Researcher: The target is maltodextrin glucosidase from Vibrio, possibly just one domain of it: MPFLFHPQSEDGLSFDGTHLTVTLHIEPIQDISKVVLRHEPDNEQFFVEMSQLEDKGRLQTWQARFPINQDRDVTHYVFKVQTTTAQYWLDARGVTNRIPPKEYHFKFNAEHRPADWVQSQVFYQSS

The starting design is a nanobody, numbered sequentially rather than by an antibody scheme: EVQLVESGGGVVQPGGSLRLSCVASRIGYNLDYMAWYRQTPGNQRDWLATIFPDDITYYADSVKGRFTVSRDNAKNTVYLQMNSLRPEDTALYYCRDYRRNYWGQGTLVTVSS

The predicted pose of the binder on its target:
Amino acid sequence: MPFLFHPQSEDGLSFDGTHLTVTLHIEPIQDISKVVLRHEPDNEQFFVEMSQLEDKGRLQTWQARFPINQDRDVTHYVFKVQTTTAQYWLDARGVTNRIPPKEYHFKFNAEHRPADWVQSQVFYQSS
Amino acid sequence: EVQLVESGGGVVQPGGSLRLSCVASRIGYNLDYMAWYRQTPGNQRDWLATIFPDDITYYADSVKGRFTVSRDNAKNTVYLQMNSLRPEDTALYYCRDYRRNYWGQGTLVTVSS
């Protein structure tokens, strides 16, 4: 599994009052064809194509900016990285090759201050 | 198979400091993509800090400025320096290898008067 990382902090998640900006870091992997953010405004799937930023380190940096039109609810989102041979998803648990269930999506709540909102980067059962 | 072993937990007063260690059991183990998490009973594991190649680091907002992650490849060890500890930092602390999705067994930190 490739390394994919979304900082759920000021370094990778910001909100300007109408738009959410999200950052994804990707280790260099074979022939990336598309990097997208998936969210579900109004209960329908919506994909936002991410743009690669200039990054001088070993990790690629990808970003998307999109409007959230939530009345009062939490925005759920996940990332997909598609290569010529495979597709990978990133949810709050980590990288998977299966479509993430909504309970494991990343969450953002615009109605509350980000510092007061409890976020989990990993929703993990003890084994 | 490689094991990750956390240590350095204990009981400390508020405002105190601890340094946690995560040691990989194999010499020359790749520590390029390592993270620290913590868990309280009945709750999910919370991400705290990540260290990448070239010592690029990320921190959760709740610990930024108080915690520092570092790596010593010669000792096969990743560290978490925790300063200005608070009672809400009481938890079981885990290290994680992102690439292999390995977790340690955890080390308990208790912050109390």

How does it sit?

Modeller: Its CDR loops and framework lie against the target's N-terminal stretch. Binder Tyr33, Trp47, Thr50, Phe52, Tyr58 and Tyr98 gather around target Phe3 and Phe5, with polar contacts nearby. All the structures and effects here are computed predictions, not laboratory measurements.

Researcher: What does p.Phe52Ile do? This CDR2 residue touches target Phe3, Phe5 and Leu59.

Modeller: The predicted effect is strongly positive, and the mutant becomes the parent. Ile52 keeps target Phe3 and Leu59. The pose shifts, bringing binder Trp47 against target Pro7 and Gln8, while binder Tyr58 loses a hydrogen bond to target His25. The gain may come from this reseating.

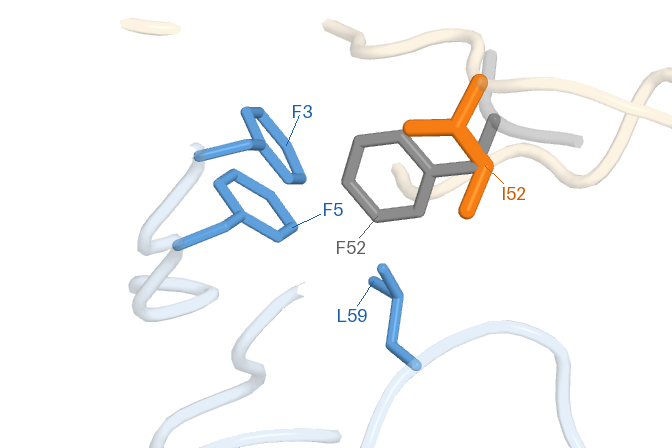
The p.Phe52Ile site with target Phe3, Phe5 and Leu59, showing the old side chain in gray, the new in orange and target residues in blue. Dashes in these pictures mark polar contacts in a single prediction; the text follows the consensus of the predictions, so the two can differ.

Researcher: In CDR3, Arg99 forms a salt bridge with target Glu27. What about p.Arg99Asn?

Modeller: That has a negative predicted effect, so the parent stays. Asn99 only grazes target Met1. The short, neutral amide probably cannot replace the link to Glu27.

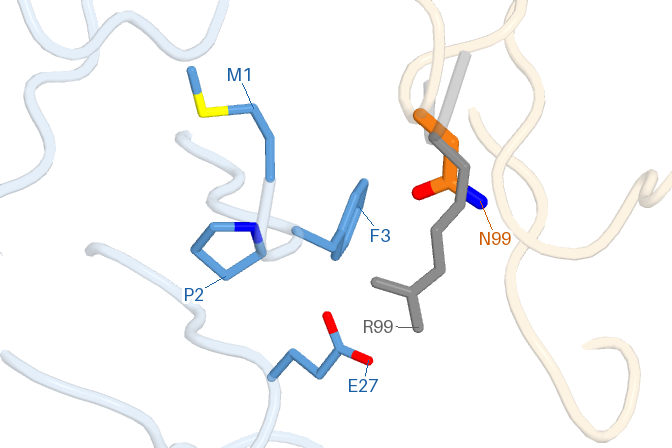
The p.Arg99Asn site with target Met1, Pro2, Phe3 and Glu27.

Researcher: How do p.Tyr29Ser and p.Asp32Glu fare together? Neither CDR1 residue has a steady target contact.

Modeller: The prediction is positive, and both are carried forward. The new residues make no steady contact either, so the contacts don't explain the gain, and neither replacement can be credited alone.

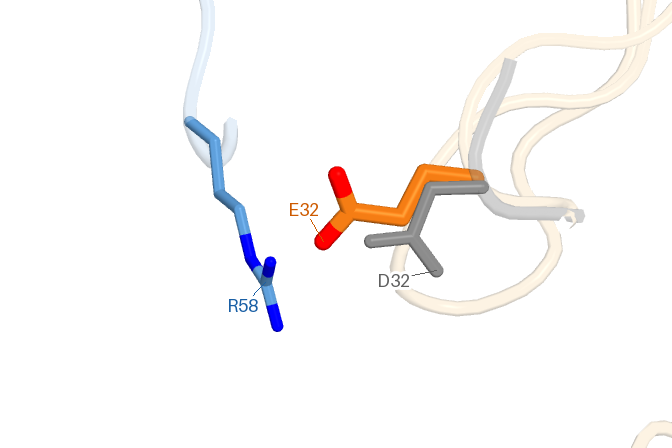
The p.Asp32Glu site with target Arg58.

Researcher: Take p.Arg96Gln with p.Asn101Asp, in CDR3. Arg96 hydrogen bonds to the backbone of target Arg93, which Asn101 just brushes.

Modeller: The predicted effect is strongly negative, and both are dropped. Neither new residue holds the target. The pose moves, and binder Tyr98 leaves target Phe5 for Pro2 and the Leu4 backbone. The loop may have lost an anchor, though the pair doesn't tell us which replacement matters.

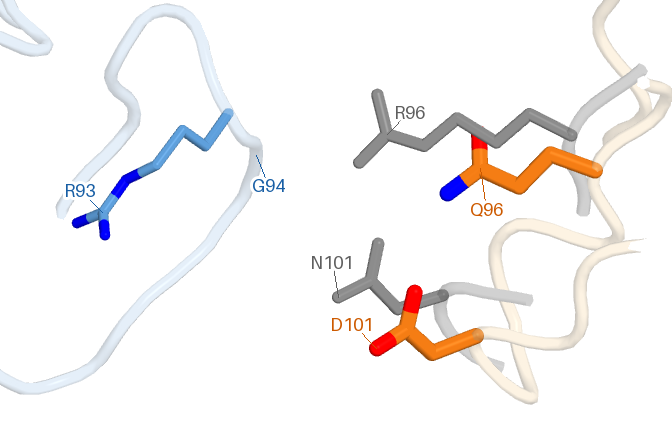
The p.Arg96Gln and p.Asn101Asp sites with target Arg93 and Gly94.

Researcher: And p.Tyr33Ile with p.Ile52Phe? Tyr33, in CDR1, rests on target Phe3, and Ile52 touches target Phe3 and Leu59.

Modeller: This mutant is strongly negative in the prediction, leaving the parent in place. Ile33 loses Phe3 and only skims target Glu27, while Phe52 meets target Phe3, Arg58 and Leu59. The pose shifts and binder Trp47 loses target Gln8. Undoing the earlier gain at 52 plausibly contributes, but the blame can't be divided.

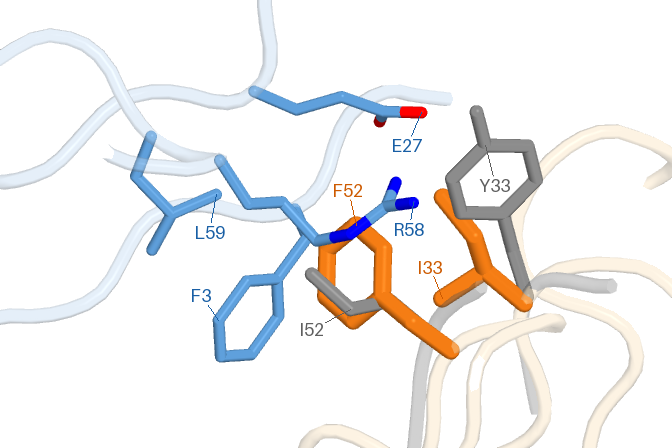
The p.Ile52Phe and p.Tyr33Ile sites with target Phe3, Glu27, Arg58 and Leu59, the old binder laid onto the new pose.

Researcher: What of p.Tyr58His with p.Tyr98Phe? Tyr58, in CDR2, covers target Phe5, Pro7 and His25; Tyr98, in CDR3, covers target Phe3 and Phe5.

Modeller: Together they give a large negative predicted effect and are not kept. His58 retains only Phe5, and Phe98 only Phe3. Both stay aromatic but reach less of the target, so either or both could be responsible.

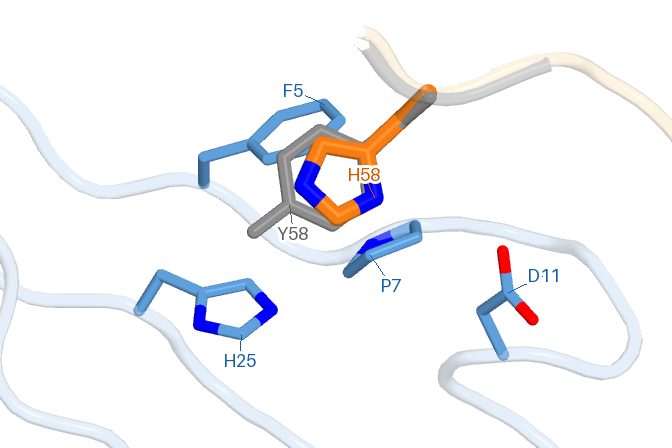
The p.Tyr58His site with target Phe5, Pro7, Asp11 and His25.

Researcher: Tyr33 lies against target Phe3. What happens with p.Tyr33Phe?

Modeller: The predicted effect is neutral, and the parent keeps tyrosine. Phe33 still meets Phe3 despite a shift in pose, suggesting the hydroxyl is dispensable.

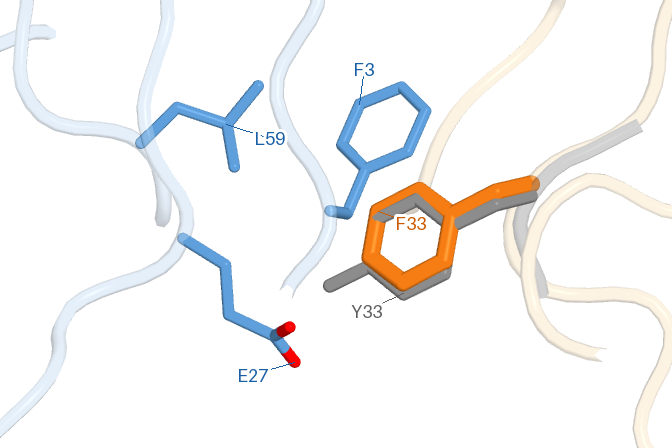
The p.Tyr33Phe site with target Phe3, Glu27 and Leu59.

Researcher: And p.Tyr33Ala, at that same contact with target Phe3?

Modeller: Here the prediction is negative, so tyrosine remains. Ala33 still touches Phe3 in a shifted pose, and binder Tyr58 regains its hydrogen bond to target His25. A methyl group presumably covers Phe3 less well than either aromatic ring.

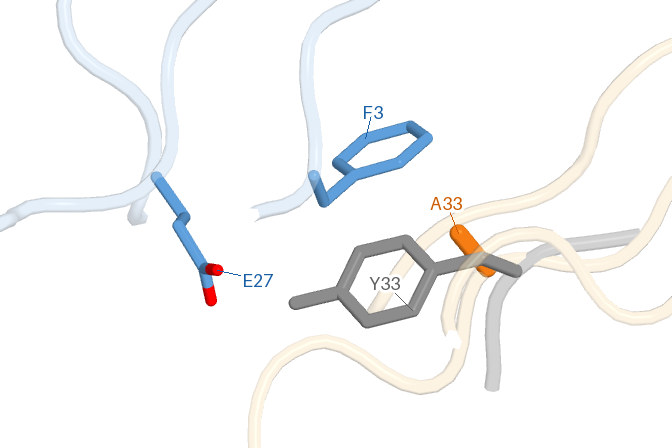
The p.Tyr33Ala site with target Phe3 and Glu27.

Researcher: Thr50, in CDR2, sits against target Phe5. How does p.Thr50Trp do?

Modeller: Its predicted effect is strongly negative, and it is set aside. Trp50 reaches target Phe3 as well as Phe5, and binder Ile56 and Tyr98 pick up contacts. But binder Trp47 loses target Pro7 and Gln8, and binder Tyr58 also loses Pro7. The bulky ring seems to disturb its neighbours' fit.

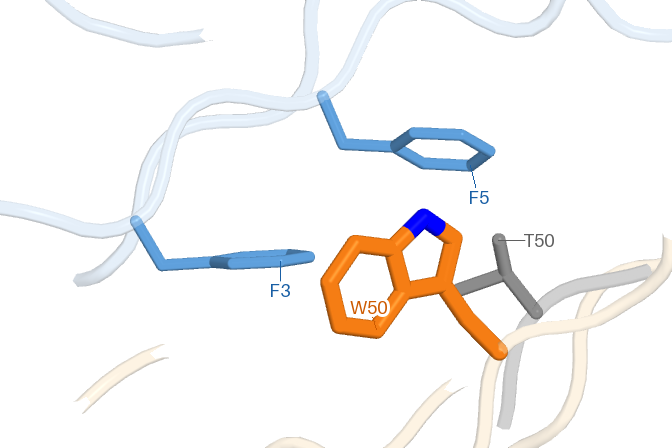
The p.Thr50Trp site with target Phe3 and Phe5.

Researcher: What about p.Thr50Ile, again at the contact with target Phe5?

Modeller: Negative in the prediction, though less so, and threonine stays. Ile50 also reaches both phenylalanines, and binder Tyr58 and Tyr98 gain hydrogen bonds, yet binder Trp47 again loses target Pro7. The cost appears to grow with side-chain size.

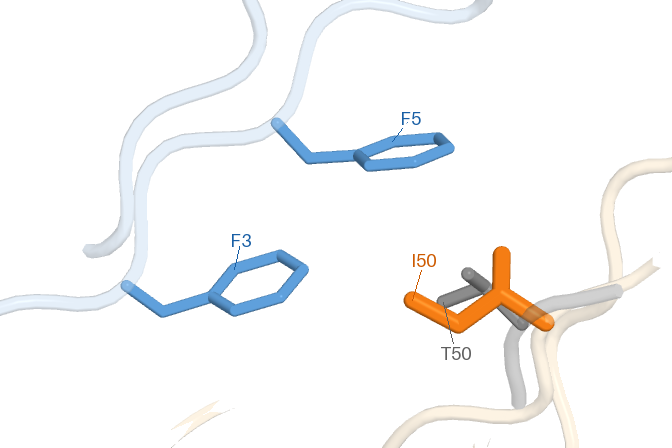
The p.Thr50Ile site with target Phe3 and Phe5.

Researcher: Tyr98 spans target Phe3 and Phe5. What does p.Tyr98Ala do?

Modeller: A negative effect is predicted, so the parent is unchanged. Ala98 touches only Phe3, and binder Tyr58 loses target Pro7 and His25. Binder Asn101 gains a hydrogen bond to the target's Val95 backbone, which apparently can't offset the lost packing.

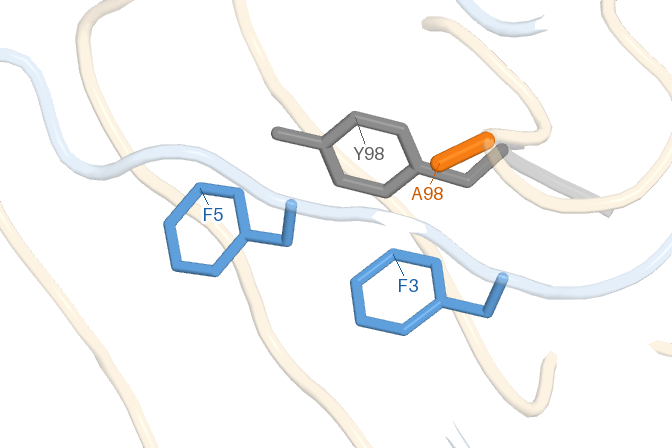
The p.Tyr98Ala site with target Phe3 and Phe5.

Researcher: Consider p.Arg99His, where the arginine pairs with target Glu27.

Modeller: The prediction shows no real change, and arginine is retained. His99 hydrogen bonds to Glu27, leans on it and on target Phe3, and makes a backbone hydrogen bond with target Met1. Binder Asp61 loses its packing against target Glu10. Set beside asparagine, this suggests that engaging Glu27 matters, with or without a salt bridge.

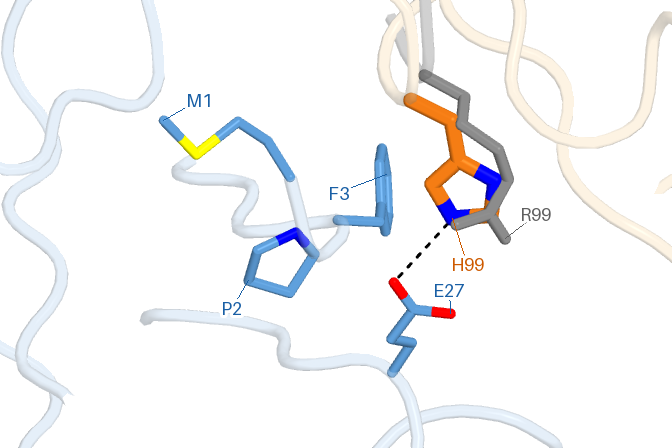
The p.Arg99His site with target Met1, Pro2, Phe3 and Glu27.

Researcher: Pro53, in CDR2, touches target Arg58. And p.Pro53Gln?

Modeller: Neutral in its predicted effect, so proline stays. Gln53 keeps the same contact, which suggests the proline ring isn't essential.

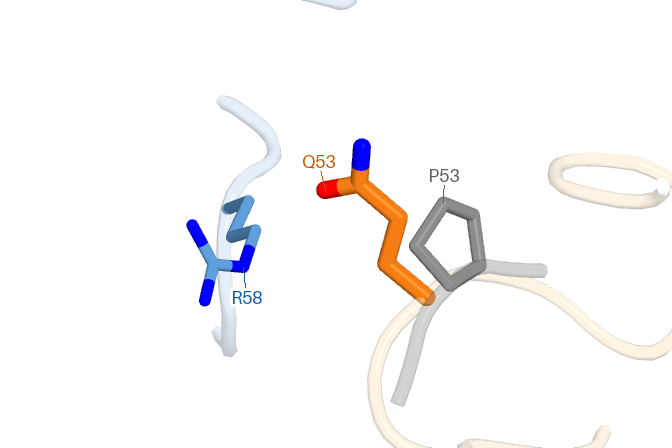
The p.Pro53Gln site with target Arg58.

Researcher: What about p.Arg96Asn alone, at the hydrogen bond to the target's Arg93 backbone?

Modeller: The predicted effect is large and negative, and the parent stands. Asn96 has no steady contact, the pose shifts, and binder Tyr98 again trades target Phe5 for the Pro2 backbone. So replacing this arginine is enough to do the damage. Its long side chain probably holds CDR3 in position where the shorter amides cannot.

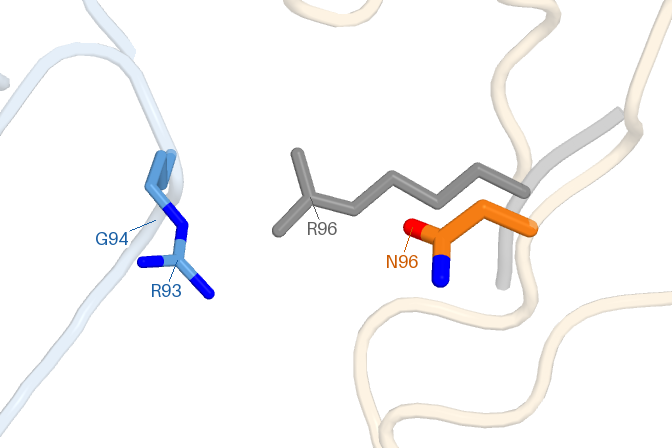
The p.Arg96Asn site with target Arg93 and Gly94.

Researcher: Ile52 contacts target Phe3 and Leu59. How does p.Ile52Trp fare?

Modeller: It has a positive predicted effect and becomes the parent. Trp52 spreads over target Phe3, Phe5, His25, Lys56 and Leu59. Binder Tyr33, Ile56 and Tyr58 gain target Leu59, Lys56 and Asp11 respectively, although binder Trp47 loses target Pro7 and binder Asp54 loses a salt bridge to target Arg58. The indole's wider reach likely helps. Since isoleucine beat phenylalanine, size or aromaticity alone is not the explanation.

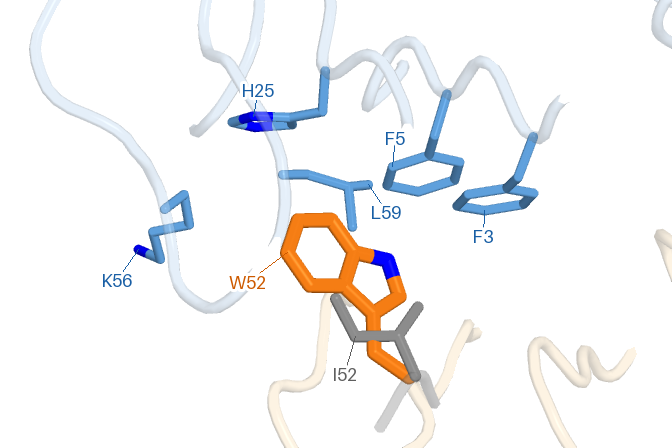
The p.Ile52Trp site with target Phe3, Phe5, His25, Lys56 and Leu59.

Researcher: Asp54, in CDR2, now only grazes target Gly57 and Arg58. What does p.Asp54Asn do?

Modeller: The prediction is strongly negative, so aspartate stays. Asn54 has no steady contact, binder Tyr58 picks up target Lys56, and binder Arg99 loses a hydrogen bond to the target's Met1 backbone. These changes hardly explain so large an effect. The negative charge may matter near target Lys56 and Arg58 even without a salt bridge.

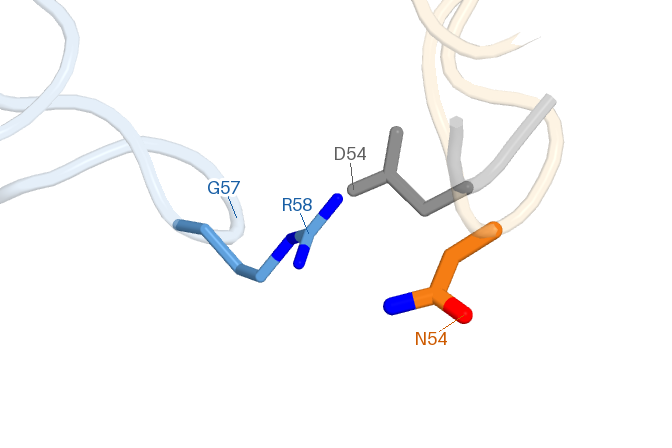
The p.Asp54Asn site with target Gly57 and Arg58.

Researcher: Which design comes out best overall?

Modeller: The one carrying p.Tyr29Ser, p.Asp32Glu and p.Phe52Trp, the last reached by way of isoleucine. It is predicted to be far better than the start, with a confidently modelled interface: EVQLVESGGGVVQPGGSLRLSCVASRIGSNLEYMAWYRQTPGNQRDWLATIWPDDITYYADSVKGRFTVSRDNAKNTVYLQMNSLRPEDTALYYCRDYRRNYWGQGTLVTVSS

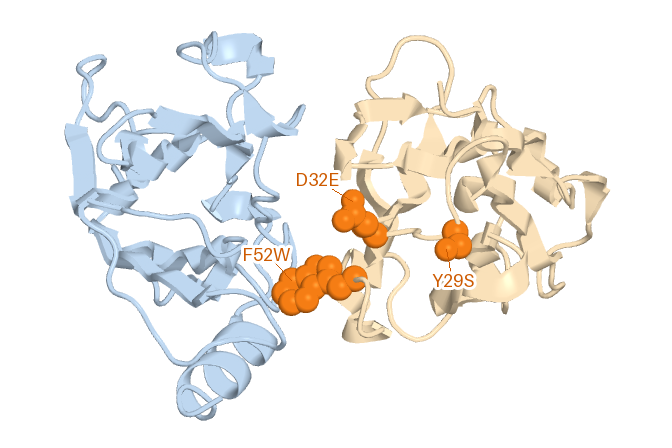
The whole final complex, with the target in pale blue, the binder in pale orange and side chains that differ from the start as orange spheres.

Researcher: So what does this target want from a binder?

Modeller: The predictions favor a well-fitted aromatic cover over target Phe3 and Phe5. On the binder, that means tryptophan at 52, tyrosine or phenylalanine at 33, and small threonine at 50, alongside Trp47, Tyr58 and Tyr98, although Trp47 is untested and Tyr58 changes only in a pair.

Around that core, they favor arginine at 96 to reach the target's Arg93 backbone, arginine or histidine at 99 to engage target Glu27, and aspartate at 54 near the target's basic loop. Binder Tyr59, Asp61 and Lys64 meet the target's Ser9 to Asp11 stretch, but are also untested. Binder position 53 tolerates glutamine, and Ser29 with Glu32 helps for reasons the contacts don't show.

The predictions argue against enlarging binder position 50, cutting 33 or 98 down to alanine, and putting asparagine at 54, 96 or 99. An added contact is no guarantee of a gain, especially when neighbouring residues lose theirs.